# Design review: a minibinder for bacterial guanylate kinase

The target is bacterial guanylate kinase: MNNSRTLNNIKLLVISAPSGCGKTTIVQEILKRHPEFYFSISATTRKKREYEIDGKDYYFISKSEFEKMIQQNELIEWQKIYDDYYGTPVSEIKKAEKNGKSIVFDIDVLGALNIKKKFPNDTVTIFIDVPSLEVLVERLKNRKTENEETLRKRLERVEMEMKQKEFFDYIVINDDLSKAVNEVENIINKQIN

The starting binder is: PSYFAFFAGVDPREMLEELKILLKILKERYEKSGDPMYAQMIRETREAMREAREAIAEEEARQ

Predicted starting complex, target first:
Amino acid sequence: MNNSRTLNNIKLLVISAPSGCGKTTIVQEILKRHPEFYFSISATTRKKREYEIDGKDYYFISKSEFEKMIQQNELIEWQKIYDDYYGTPVSEIKKAEKNGKSIVFDIDVLGALNIKKKFPNDTVTIFIDVPSLEVLVERLKNRKTENEETLRKRLERVEMEMKQKEFFDYIVINDDLSKAVNEVENIINKQIN
Amino acid sequence: PSYFAFFAGVDPREMLEELKILLKILKERYEKSGDPMYAQMIRETREAMREAREAIAEEEARQ
């Protein structure tokens, strides 16, 4: 359903950044300052890394389970990113509503815009902007096996992600972590109370 | 900013080779699209390459 929806006295705060930037640290600090917020846990089909915790970092599920969730309309939004699926379970919003808590999403740029489209009156979107080369640093550091084709695909995605920032409600430049956190905090105070 | 800190622990010769590949691709995309994001990335990549070359030169001077 593409109908606009209004949530019962909660707000959706959606924070996105190109992969490889420090948005996770910003999100963690915001959650520390706001224990009244619920954090939305995404579902993914990629394999869990050793340091990740199922049910905390992601719900790590099979591709067949993910596809079943799509068929049953159990996802607010979902994206295929390279070979893996990522999505936001509807149950995460329902949990926040039941407890009267506003909810924070740490998801990709297209997922953020989809949530804004579905809940335009209740959603605040923030794009965390970083220096361009910084978005590639982790891939460049680990590239004993990187080939030119893979790098071109990554650059295509970076270009797409950066073009989406003009559609966000706010852009916060992360050149100083403390400053970026304070800017997000100011947005929260203005838009979420 | 110092891009050498971002690449700490990487052989600067390996870093330089990866940056050369990246620079080639960025120039191609900038020529095709004119998108100022690529112009910014080109400038940053050249700065990182200068830092890698300085690290190589310092290493060779100590040997």

All structures and shifts in binding described here are computed predictions, not measurements.

## Helix 2 and its flanks

I'd call the first round, P1R/I21L/Q40R, neutral for predicted binding. Binder P1 has no steady partner, whereas R1 forms a salt bridge with target E134 (all three-digit positions belong to the target). I21 only grazes L151, while L21 rests against both E148 and L151, and R40 turns a glancing contact with S132 into a hydrogen bond. The contacts do not explain why these additions bring no gain. The starting design remains the reference, the best design so far, on which each round builds.

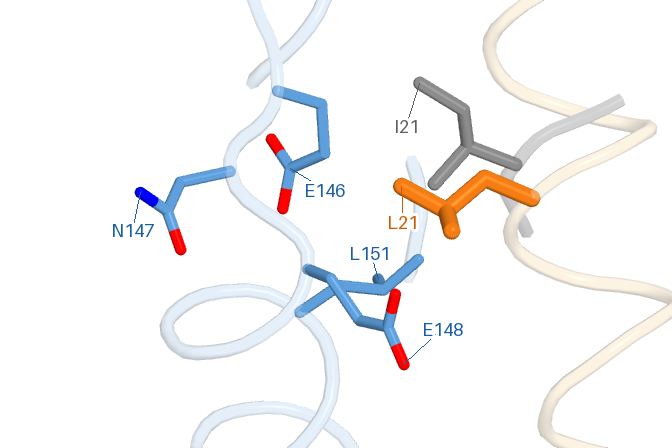
I21L near target E146, N147, E148 and L151, with the old side chain gray, the new one orange and target residues blue. Only one of the repeated predictions is pictured each time, with dashes for its possible hydrogen bonds; a bond that most other predictions lack is treated as absent in the text.

K24A/I25A/R29I on the binder: predicted binding sharply down against the reference. K24 normally pairs with target E148, I25 nestles among E148, L151, R152 and L155, and R29 bridges to E156 and E159. The variant cannot be placed reliably. Losing both charge pairing and hydrophobic bulk is a plausible cause, but the three changes cannot be separated.

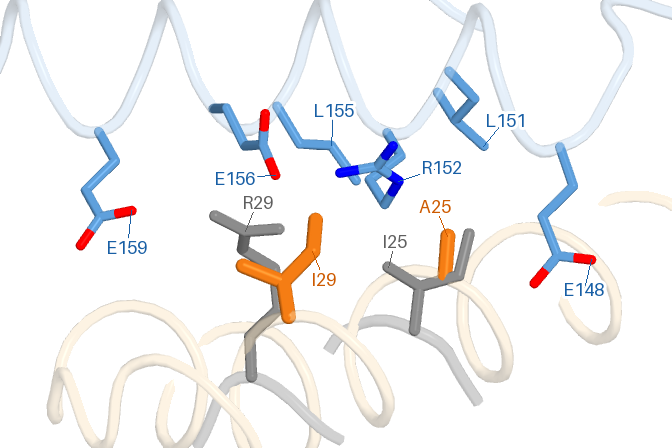
R29I and I25A beside target E148, L151, R152, L155, E156 and E159.

## Side chains around target L155

The predicted consequence of M41E is greatly weakened binding. M41, on binder helix 3, lies against target S132, L136 and L155, and the glutamate variant has no dependable pose. A carboxylate beside two leucines probably gives up water without finding a compensating charge.

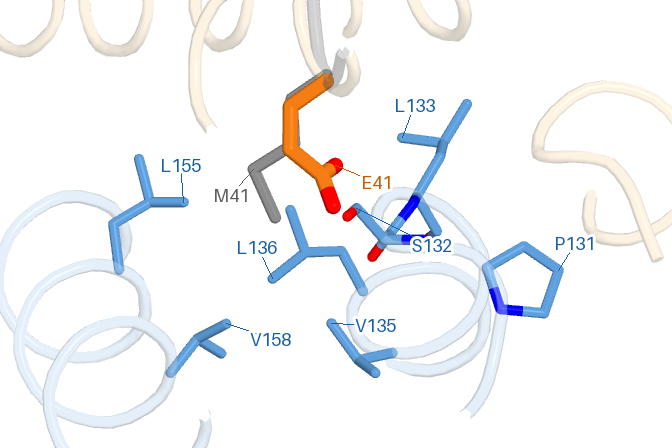
M41E laid onto the earlier design's pose, near target S132, L133, L136 and L155.

Assuming the binder acquires I25Q, the complex is expected to be far less stable. No trustworthy arrangement emerges for Q25. This round isolates the isoleucine, and suggests that a polar amide is a poor cover for target L151, L155 and the hydrocarbon stems of E148 and R152.

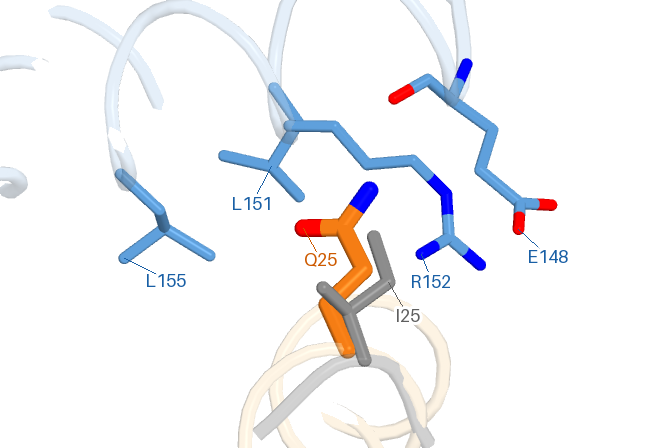
I25Q among target E148, L151, R152 and L155.

## The charged rim and the neighbouring leucines

I'd call K24R a draw for modelled binding, so K24 stays. Arginine reproduces lysine's salt bridge to target E148 and also its closeness to the like-charged R152. Either positive side chain appears to serve.

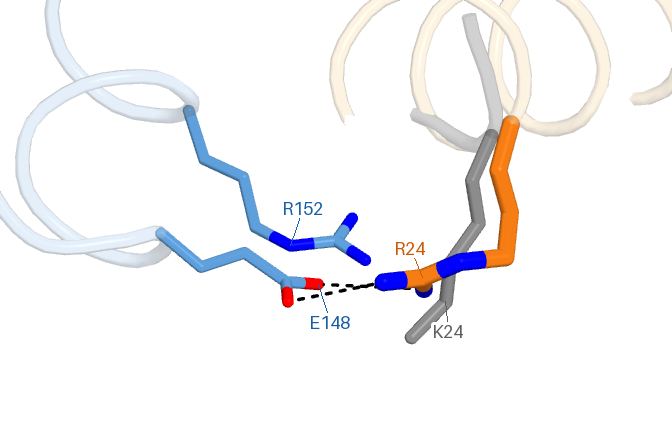
K24R beside target E148 and R152.

With L22V/D35E/Y38D on the binder, predicted binding is down from the reference. There, L22 meets target L136, L151 and L155, Y38 leans on and hydrogen-bonds to E159, and D35 sits near that same acid. The variant's placement is uncertain. Valine may underfill the leucine patch, and another acid facing E159 may add repulsion.

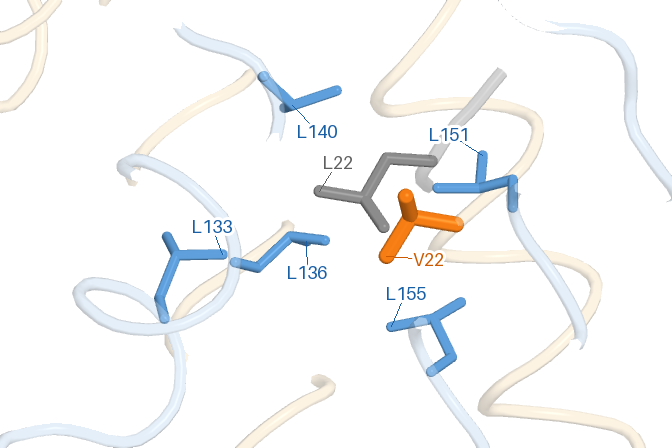
L22V near target L133, L136, L140, L151 and L155.

The computed consequence of K24L is weakened binding. Leucine cannot replace the salt bridge to target E148, and the variant yields no reliable pose. Since arginine is tolerated here, positive charge seems to be what matters.

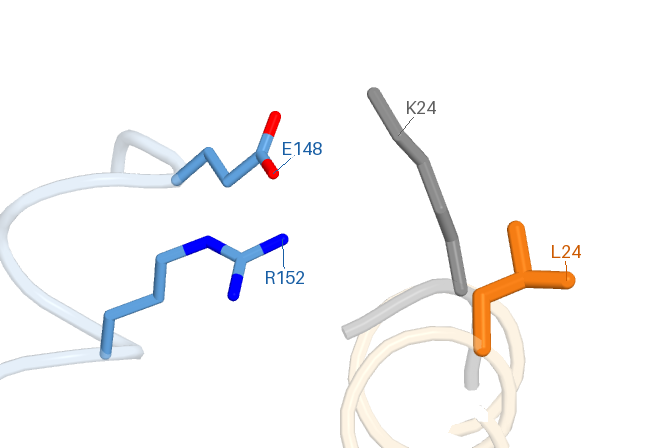
K24L beside target E148 and R152.

## Helix 3 and the surface around target S132

Assuming the binder takes on A8K/I21L/M37F, the complex is predicted to be more stable. F37 keeps methionine's contacts with target E159 and M162 and also reaches S132. L21 again settles against E148 and L151, while K8 has no steady partner where A8 brushed K141. The broader ring is a plausible contributor, although this round isolates none of the changes. All three carry forward into the new reference.

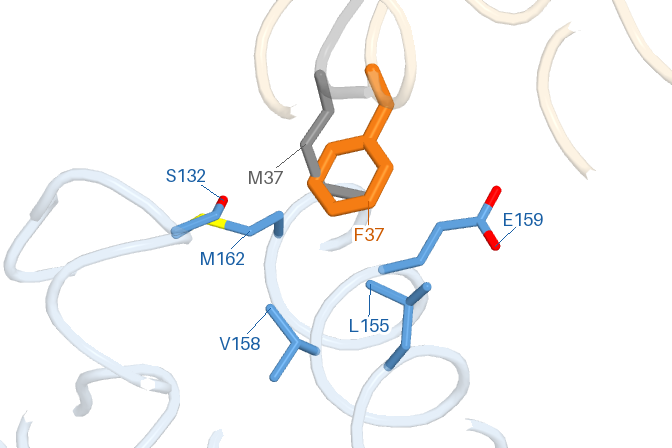
M37F near target S132, L155, V158, E159 and M162.

I'd call M15Q/M41T/A48I a heavy loser for predicted binding. M15 and A48 only skim target V137 and L133, respectively, whereas M41 engages S132, L136 and L155. With no credible pose to inspect, the shorter, more polar T41 is only a suspect, though one consistent with M41E.

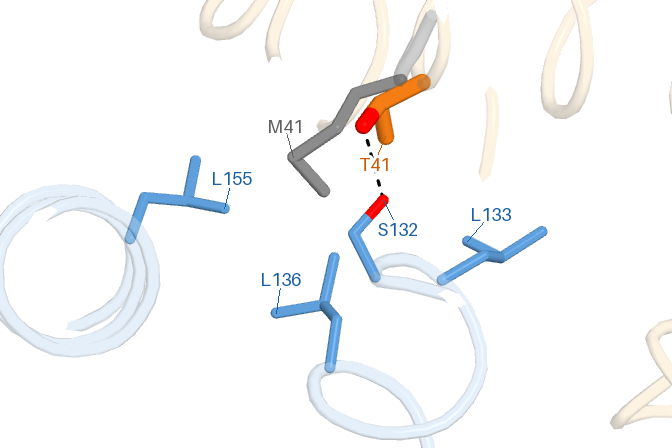
M41T near target S132, L133, L136 and L155.

## The patch around target L140

E18F on the binder: predicted binding far above the reference. E18 touches target L140 but holds its negative charge near E146. F18 removes that charge and spreads across L136, V137, L140 and L151, a hydrophobic surface that probably suits a large ring. Elsewhere, binder F6 gains contact with L133 and F7 with L140, and the G9 backbone hydrogen-bonds to R143. This design becomes the reference.

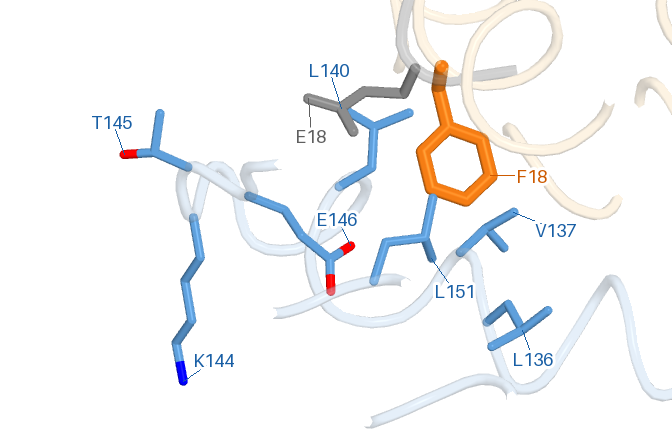
E18F among target L136, V137, L140, E146 and L151.

## Positions facing target M162 and R152

The modelled consequence of reverting with F37M is weaker binding. Methionine still meets target E159 and M162 but loses S132, and the links from binder G9 and E14 to R143 also disappear. This single change shows that F37 contributes in its own right, perhaps by spanning from S132 to M162, so it stays.

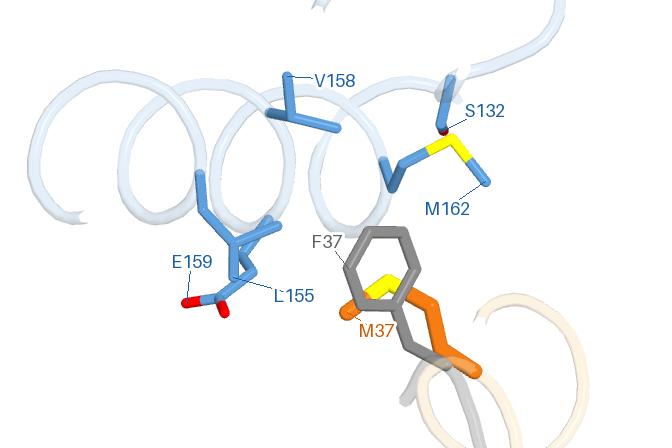
F37M near target S132, L155, V158, E159 and M162.

Should the binder acquire E28Q, the complex is expected to be about as stable as before. The salt bridge to target R152 becomes a hydrogen bond, and the like-charge pairing with E148 goes away. The two effects may cancel, and the reference keeps E28.

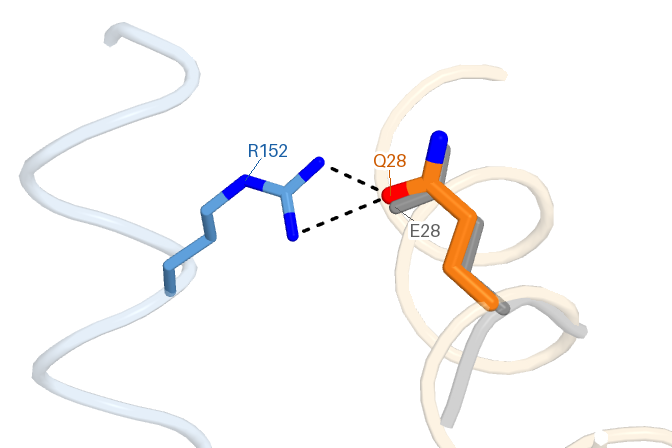
E28Q beside target R152.

I'd call K8F/E28S/F37I a loser by a wide margin for computed binding. F8 finds no lasting partner where K8 grazed target K141, and S28 gives up the bridge to R152. I37 retains M162 but loses S132 and E159. That smaller footprint fits the F37M result, although the other changes may share the blame.

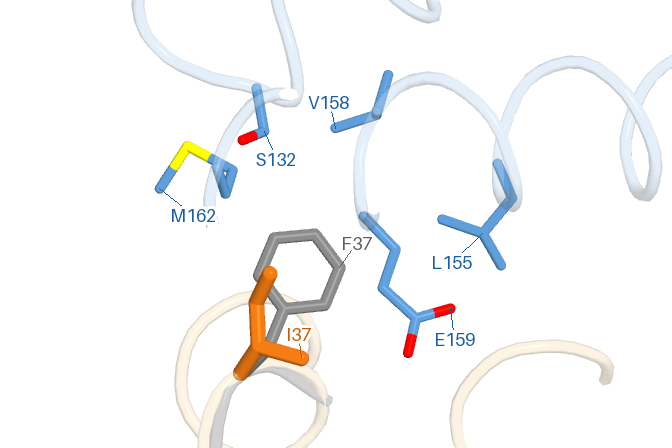
F37I near target S132, L155, V158, E159 and M162.

## Helix 2 against target L136 and L151

L22R on the binder: expected binding far below the reference. L22 sits against target L136 and L151. R22 keeps L136, touches L133 and hydrogen-bonds to S132, but leaves L151, and the binder's links to R143 are lost. The new hydrogen bond probably cannot repay the cost of placing a charge among leucines.

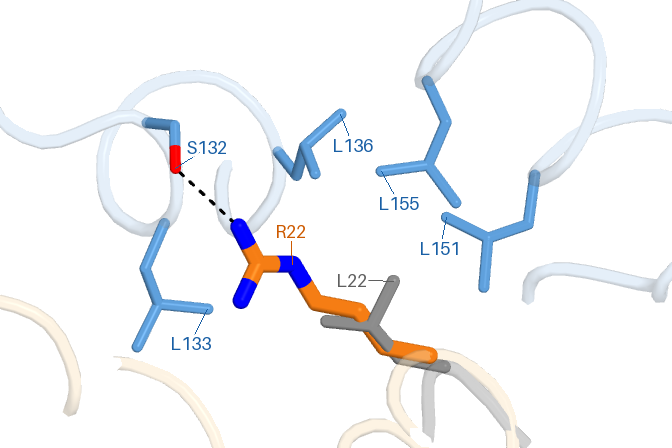
L22R among target S132, L133, L136, L151 and L155.

The predicted consequence of K8N/L22T/D35L is weakened binding. N8 loses a marginal touch on target K141, and T22 hardly reaches L136 and L151. L35 rests on E159, removing a like-charge pairing but also the salt bridge D35 makes with K163. No change is isolated, though thinner packing at position 22 would agree with the valine round.

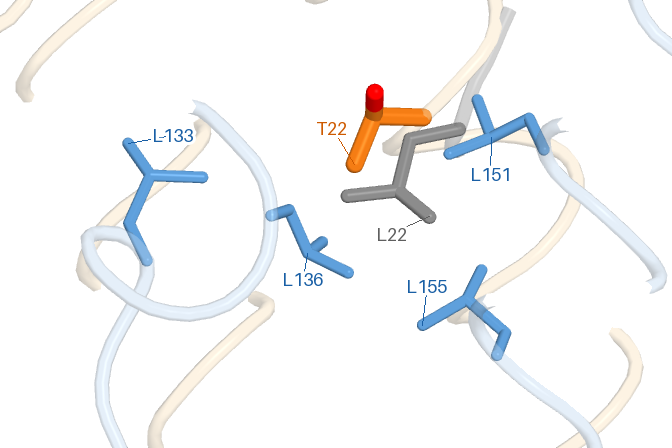
L22T near target L133, L136, L151 and L155.

Assuming the binder acquires F18P/R29A/A48Y, the modelled complex is much less stable. P18 keeps only target L140 from the phenylalanine's patch, and proline may also distort helix 2. A29 loses the salt bridge to E156. Y48 sits more fully on L133 than alanine does, but any benefit is evidently outweighed.

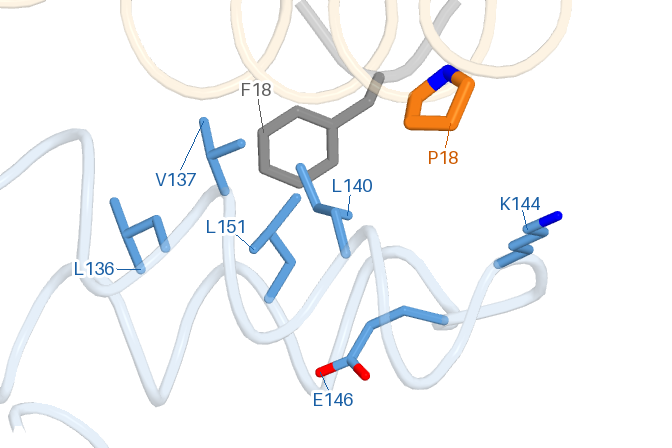
F18P among target L136, V137, L140, E146 and L151.

I'd call F18I/R29K/A48S a loser for predicted binding. K29 preserves the bridge to target E156, and S48 skims L133 just as alanine does. I18, however, loses L136 and V137 and only brushes L140 and L151. It is the likeliest cause, which suggests that position 18 needs reach as well as hydrophobicity.

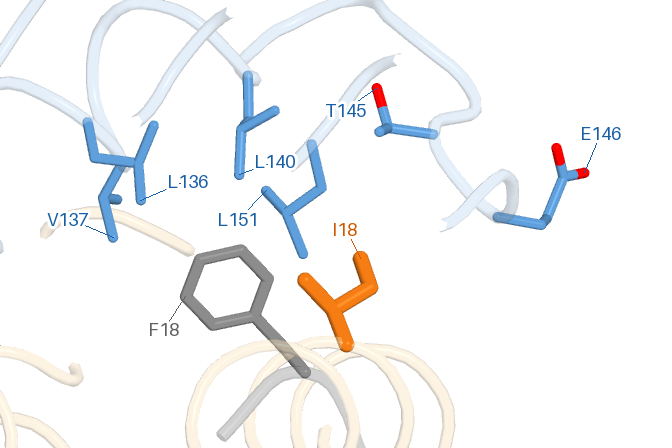
F18I among target L136, V137, L140, E146 and L151.

## The whole interface

The best design is A8K/E18F/I21L/M37F, predicted to bind far better than the start and with a confidently modelled interface: PSYFAFFKGVDPREMLEFLKLLLKILKERYEKSGDPFYAQMIRETREAMREAREAIAEEEARQ

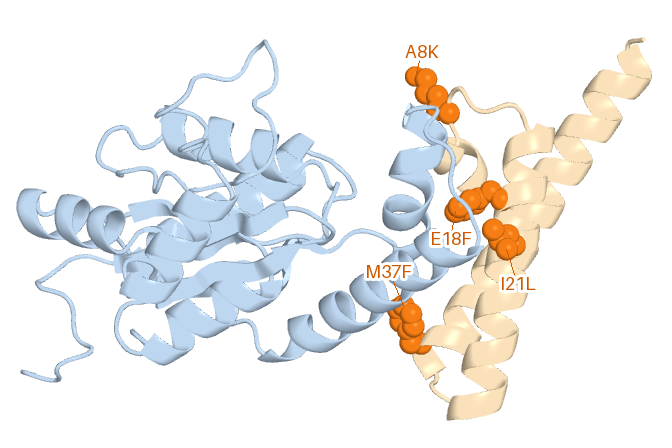
The final complex, with the target pale blue, the binder pale orange and side chains that differ from the start as orange spheres.

The predictions favor broad hydrophobic cover for target L136, V137, L140, L151 and L155. On the binder, that means phenylalanine at position 18, supported by L22, I25 and M41, with another phenylalanine at 37 spanning target S132, E159 and M162. K8 and L21 travel with the best design but have no separately established benefit.

At the rim, the predictions favor lysine or arginine at binder position 24, opposite target E148, and accept glutamate or glutamine at 28, opposite R152. Binder R29, D35 and Y38 make polar contacts that seem worth keeping, though they are only ever changed in combination. The changes to avoid are charged or polar side chains at 22, 25 and 41, smaller replacements for the rings at 18 and 37, and loss of the positive charge at 24.